The target was the nucleoside diphosphate kinase regulator from Alphaproteobacteria.

Target sequence: MSTQTSTQPLPPIALRPDDRAKLEQIAQANFSRNPDTADYLAREIERARVLAPDEAGRDFVTMGSWVTFRDETTGRTRRVMLVYPEHADVSAGRISVLTPIGAALVGLSKGQSIAWTTPSGEERSLTILEVEADDAAAA

Starting minibinder sequence: MSKLEKKLLKRIEEIGEQAAGESPEVQLKAFKKLIKEFQKKGLKLSEKDIEFYFKKFKEALKRNQ

All structures and binding outcomes described here were predicted by computation, and none was measured.

Variant 1 made the binder edits Glu17→Leu, Glu22→Asp and Ala30→Leu, which together were predicted to be neutral. In helix 1, Leu17 traded a salt bridge with target Arg76 for nonpolar contact with target Val90 and Ile95. In the following loop, Glu22 had hydrogen-bonded to the backbone of target Ser96, whereas the shorter Asp22 paired with target Arg124, close to the like-charged Glu122. Position 30, in helix 2, moved from target Val90 to Pro119 and Ser120. The binder had docked differently for no net gain, so the starting design remained the baseline.

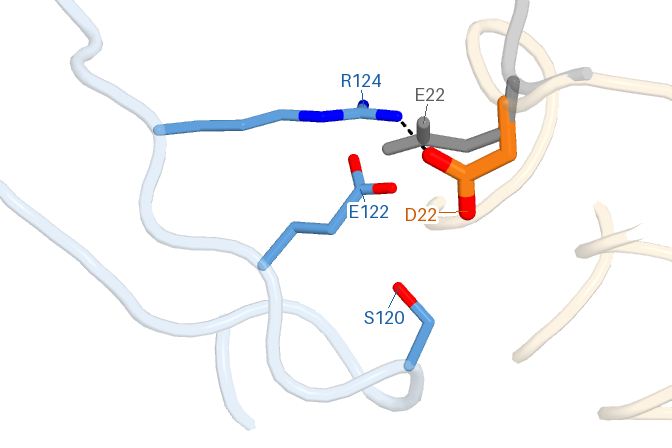
Glu22→Asp, with the old side chain in gray, the new one in orange, and target Ser120, Glu122 and Arg124 in blue. The close-ups each come from a single predicted structure, whose polar contacts are dashed; the text counts only contacts that most of the models share.

Variant 2, Val26→Tyr alone, was predicted to bind far worse. Val26 in helix 2 had rested against target Ala88, and with tyrosine there the binder could not be placed reliably. The aromatic ring was probably too large for a spot that suited a compact side chain.

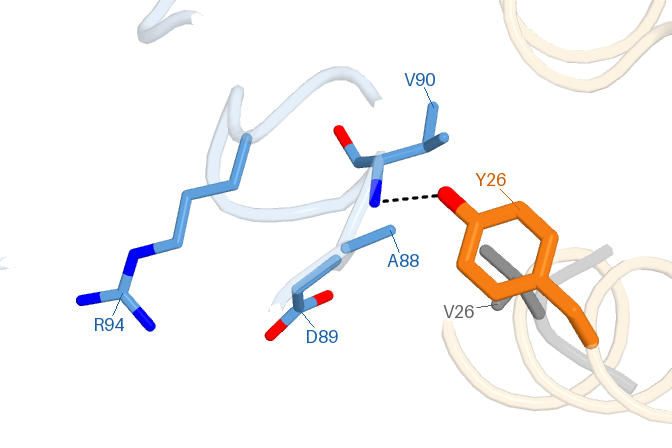
Val26→Tyr beside target Ala88, Asp89, Val90 and Arg94.

Variant 3 combined Glu17→Lys, Gln18→Met and Glu22→Tyr and was strongly disfavored by the calculation. No dependable complex emerged, leaving only the old contacts to reason from. Lysine would put a positive charge beside target Arg76, and tyrosine would remove the carboxylate that bonded to the target's Ser96 backbone. Gln18 in helix 1 had only grazed target Val90 and Ile95.

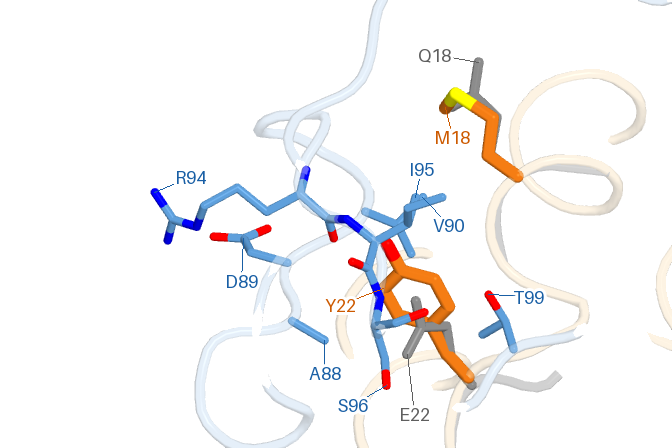
Glu22→Tyr and Gln18→Met with target Val90, Ile95, Ser96 and Thr99.

Variant 4, with Glu17→Met and Glu22→Pro, was predicted to be highly deleterious. Its position on the target was uncertain. Methionine could not keep the salt bridge to target Arg76, and proline lacked glutamate's reach toward target Ser96 and may also have reshaped the loop.

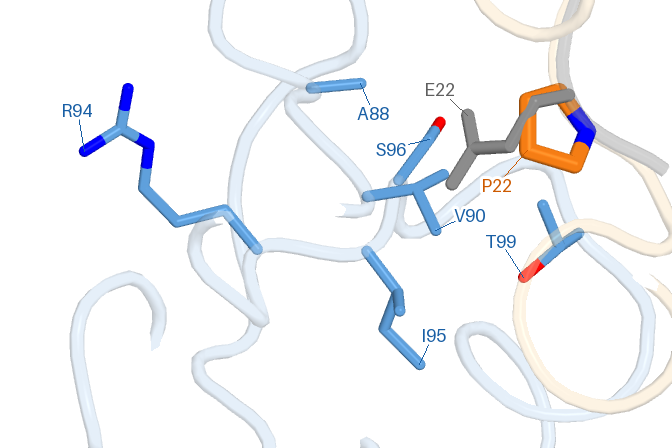
Glu22→Pro near target Val90, Ser96 and Thr99.

Variant 5 introduced Glu17→Trp, Glu22→Asn and Ala30→Ser and was predicted to bind much worse. The calculation found no convincing binding mode. Both acidic contacts were replaced, and a hydroxyl was added where Ala30 had met the nonpolar Val90 of the target. Any of these changes could have contributed.

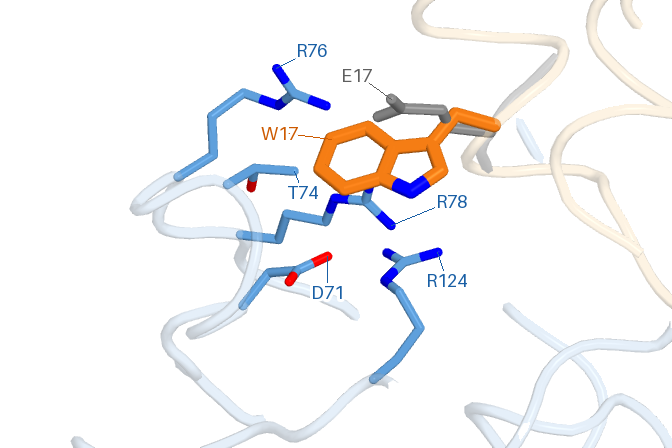
Glu17→Trp among target Asp71, Thr74, Arg76 and Arg78.

Variant 6 paired Ile15→Leu with Phe52→Tyr and was predicted to bind better. Ile15 in helix 1 had packed against target Val90, which Leu17 only brushed. Position 52 in helix 3 made no consistent target contact with either side chain. The contacts therefore did not explain the gain. Both edits entered the new baseline.

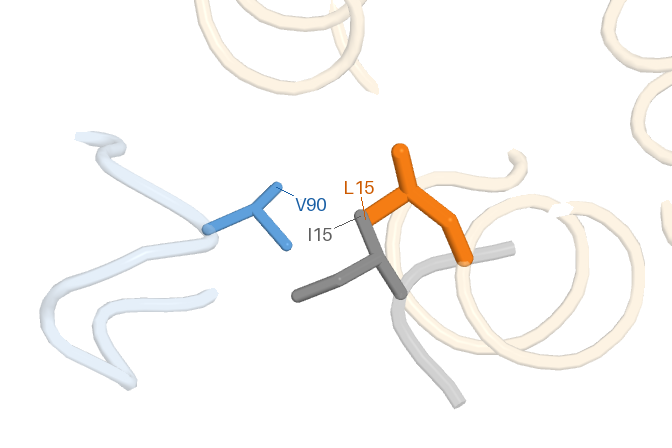
Ile15→Leu next to target Val90.

Variant 7 carried Lys7→Glu, Gln18→Leu and Ala20→Pro and was favored by the calculation. Where Gln18 had made only glancing contact, Leu18 settled against target Arg78, Val80 and Ile95. Two aliphatic residues and the hydrocarbon stem of an arginine offer a natural seat for a nonpolar side chain. Pro20, like the alanine before it, skimmed target Thr99 and Pro100 and may have stiffened the loop, while position 7 in helix 1 stayed off the interface.

Elsewhere, the backbone of binder Glu14 gained a hydrogen bond to target Arg78 and Leu15 closed onto target Val90, although Glu17 came near the like charge of target Asp71. The packing at position 18 was a plausible but unproven source of the gain. All three edits were carried forward.

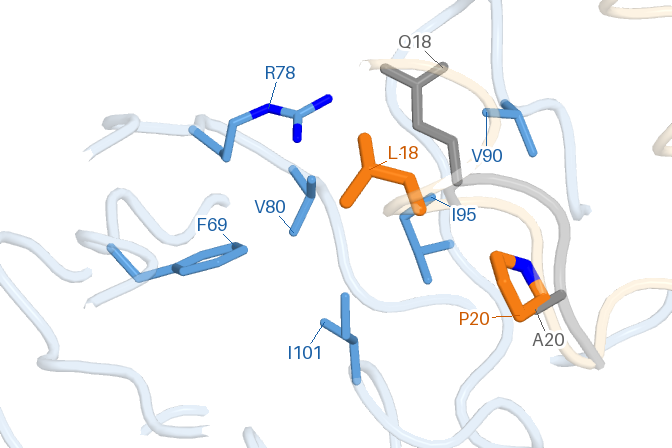
Gln18→Leu and Ala20→Pro with target Arg78, Val80, Val90 and Ile95.

Variant 8, comprising Leu15→Tyr, Glu22→Asn and Gln65→Phe, was predicted to be severely deleterious. It could not be docked with confidence. Tyrosine may have crowded target Val90, and the shorter, neutral asparagine may have failed to reach the target's Ser96 backbone. The binder's C-terminal Gln65 had made only marginal contact with target Thr118 and Pro119.

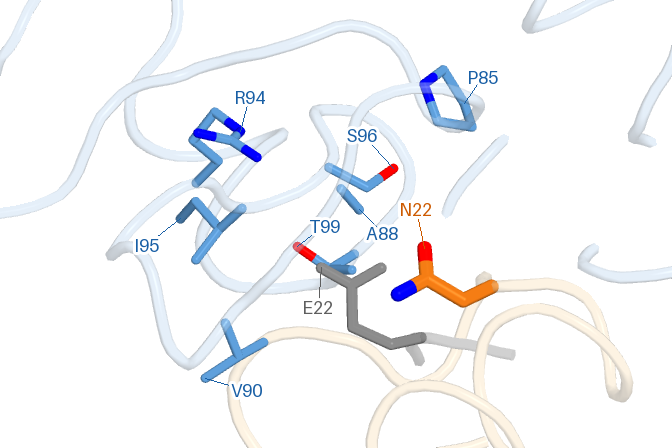
Glu22→Asn alongside target Val90, Ser96 and Thr99.

Variant 9 made the helix 1 edits Glu13→Lys, Glu14→Asp and Leu18→Phe and was predicted to bind far worse. No trustworthy pose was obtained. Glu13 had lain at the edge of target Arg76 and Glu14 had formed a salt bridge with it, so reversing one charge and shortening the other side chain may have weakened the attraction. A rigid phenyl ring may also have fitted poorly against target Arg78, Val80 and Ile95.

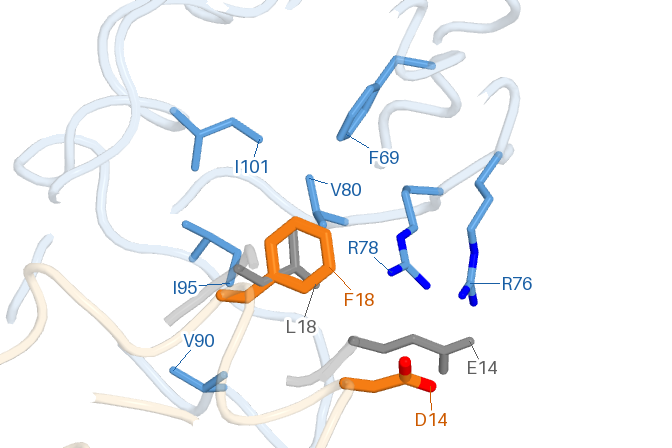
Leu18→Phe and Glu14→Asp with target Arg76, Arg78, Val80 and Ile95.

Variant 10 brought together Glu14→Gln, Val26→Lys and Gln65→Arg and was disfavored by the calculation. Gln14 lay against target Arg78 without the salt bridge to Arg76, and Lys26 gave up packing on target Ala88 for a faint contact with Pro85. Binder Leu18 lost target Arg78, while Glu22 lost both target Val90 and its hydrogen bond to Ser96. New contacts, from the Arg65 backbone to target Ser120 and from binder Arg11 and Leu15 to target Ser91, apparently did not compensate.

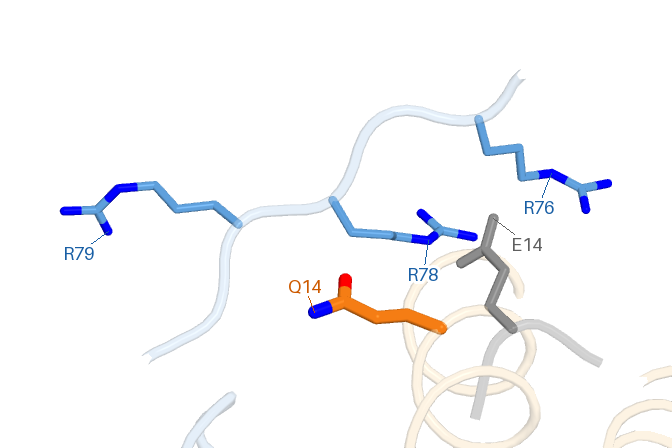
Glu14→Gln beside target Arg76, Arg78 and Arg79.

Variant 11, with Glu17→Phe, Glu22→Met and Phe54→Leu, was predicted to bind much worse. In a shifted pose, Phe17 nestled among target Phe69, Asp71, Arg78, Ile101 and Trp116, at the cost of salt bridges to Arg76 and Arg78. Met22 kept contact with target Val90 but not Ser96 or Thr99, and position 54 in helix 3 remained outside the interface. Binder Glu14 also lost its hold on both arginines, though Glu13 picked up target Arg76 and Arg11 bonded to target Ser91. Extensive nonpolar packing seemed a poor substitute for the polar anchors.

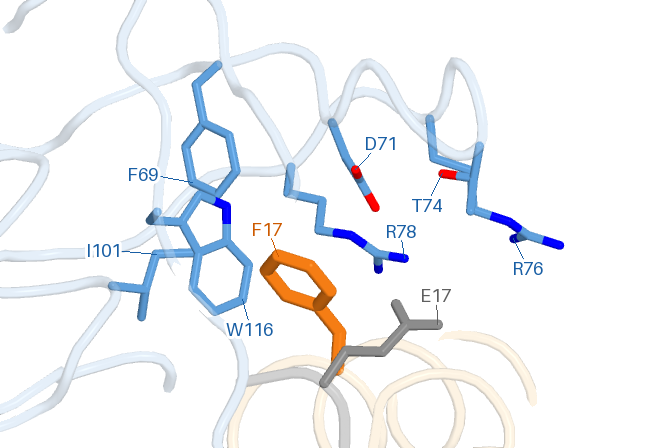
Glu17→Phe among target Phe69, Asp71, Arg76, Arg78, Ile101 and Trp116.

Variant 12 made the single edit Leu15→Ile, restoring the starting residue, and was predicted to be beneficial. Both isomers packed against target Val90, but with the β-branched isoleucine, binder Arg11 gained a hydrogen bond to the target's Ser91 backbone and Ala30 met target Val90, suggesting a better seating of both helices. Binder Glu14 now simply leaned on target Arg78, having lost its backbone hydrogen bond there and its salt bridge to Arg76, so those bonds appeared dispensable. The result also cast doubt on leucine as the source of the gain in variant 6, although neighboring residues had since changed. This variant became the baseline.

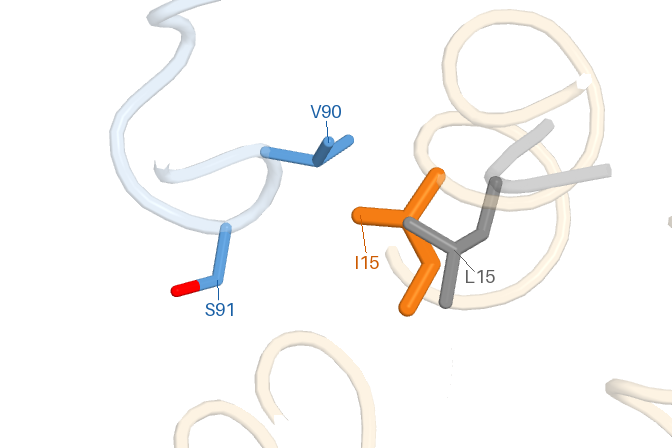
Leu15→Ile next to target Val90 and Ser91.

Variant 13 combined Glu17→Gln, Glu22→Tyr and Gln65→Ala and was heavily disfavored by the calculation. The bound arrangement was left unresolved. Glutamine kept the size of Glu17 but not the charge that paired with target Arg76 and Arg78, and tyrosine removed the carboxylate facing target Ser96. Gln65 had bonded to target Ser120 through its backbone, which alanine could in principle also do.

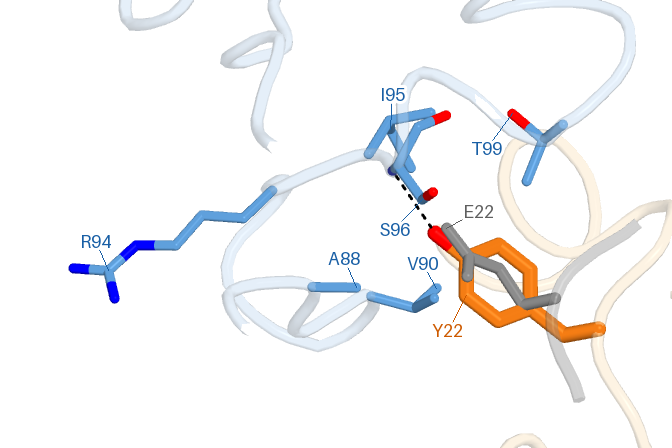
Glu22→Tyr near target Val90, Ser96 and Thr99.

Variant 14, carrying Glu17→Tyr, Pro20→Leu and Glu22→Lys, was predicted to be strongly deleterious. It yielded no reliable complex. Tyrosine offered the target's arginines no countercharge, and lysine could not accept a hydrogen bond from the target backbone as glutamate could. Replacing Pro20, which by now rested on target Pro119, may also have loosened the loop.

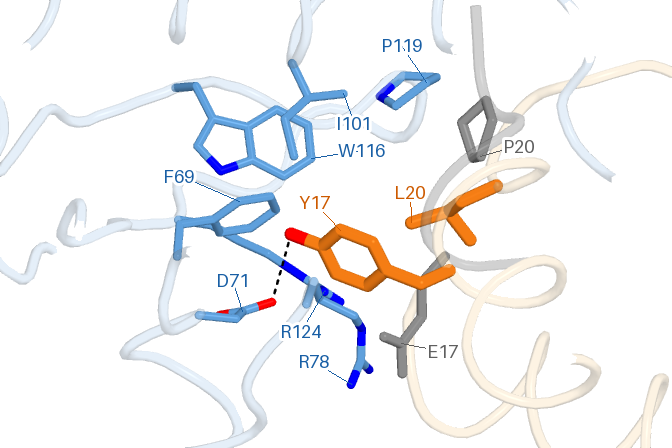
Glu17→Tyr and Pro20→Leu with target Asp71, Arg78, Trp116 and Pro119.

Variant 15 introduced Glu13→Arg, Glu17→Asp and Leu18→Ala and was predicted to bind far worse. The model gave it no well-defined position on the target. Arg13 would bring positive charge toward target Arg76 and Arg78, Asp17 would have less reach to pair with them, and Ala18 would lack most of the side chain that had covered target Val80. Keeping a negative charge at position 17 was not sufficient in this combination.

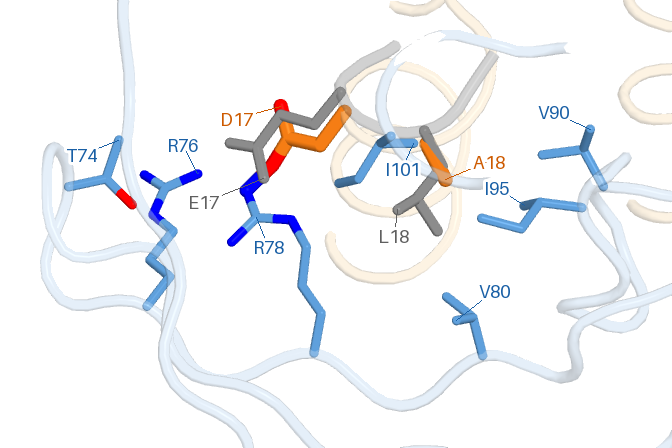
Glu17→Asp and Leu18→Ala with target Arg76, Arg78, Val80 and Ile95.

Variant 16, with Glu14→Ala, Leu18→Ile and Gln27→Glu, was predicted to bind better. In the baseline, Leu18 had packed only on target Val80, whereas Ile18 also engaged Arg78, Gly93 and Ile95. Ala14 kept the contact with target Arg78 despite its small size, and position 27 in helix 2 had no stable target contact before or after. Binder Ile15 and Ala30 both gained target Ser91 and Pro20 gained target Trp116, while Lys33 lost its packing on target Asp89. Isoleucine's shape probably suited the patch better, though its effect was not isolated. All three edits were kept.

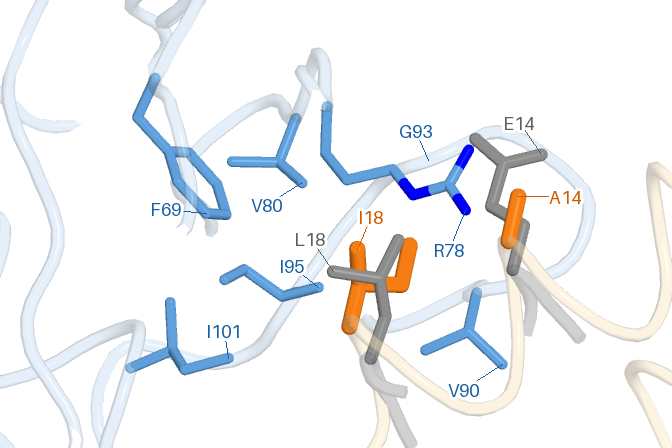
Leu18→Ile and Glu14→Ala with target Arg78, Val80, Gly93 and Ile95.

Variant 16 was the best design overall, with a confidently modelled interface, and was predicted to bind far better than the starting design. Its net edits were Lys7→Glu, Glu14→Ala, Gln18→Ile, Ala20→Pro, Gln27→Glu and Phe52→Tyr.

Final sequence: MSKLEKELLKRIEAIGEIAPGESPEVELKAFKKLIKEFQKKGLKLSEKDIEYYFKKFKEALKRNQ

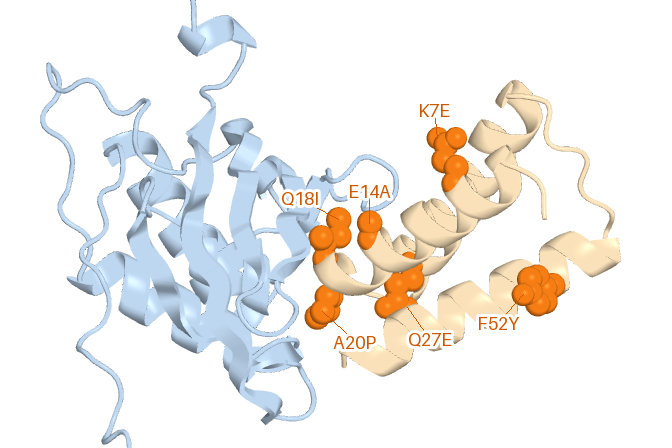
The whole final complex, with the target in pale blue, the binder in pale orange and the side chains that differ from the start as orange spheres.

The predictions favored a binder with compact nonpolar side chains flanked by two glutamates. Binder Ile15, Ala19 and Ala30 gathered around target Val90, Val26 met target Ala88, and Ile18 covered the patch around target Val80 and Ile95. Binder Glu17 paired with target Arg76 and Arg78, and Glu22 bonded to the target's Ser96 backbone. Around this core, binder Pro20 lay on target Trp116 and Pro119, Ala14 touched target Arg78, and Glu13 and Lys33 formed salt bridges with target Arg76 and Asp89, respectively. Binder Arg11, Asn64 and Gln65 added hydrogen bonds.

The clearest preferences, each from a single edit, were isoleucine over leucine at binder position 15 and valine over tyrosine at 26. Combined edits pointed less directly to a branched aliphatic residue at 18 and glutamate at 17 and 22. Every variant that replaced either glutamate was predicted to bind far worse, except one that docked differently and gained nothing. The calculations thus argued against giving up those two carboxylates, placing positive charge opposite the target's arginines, or putting aromatic rings at positions 15, 18 and 26.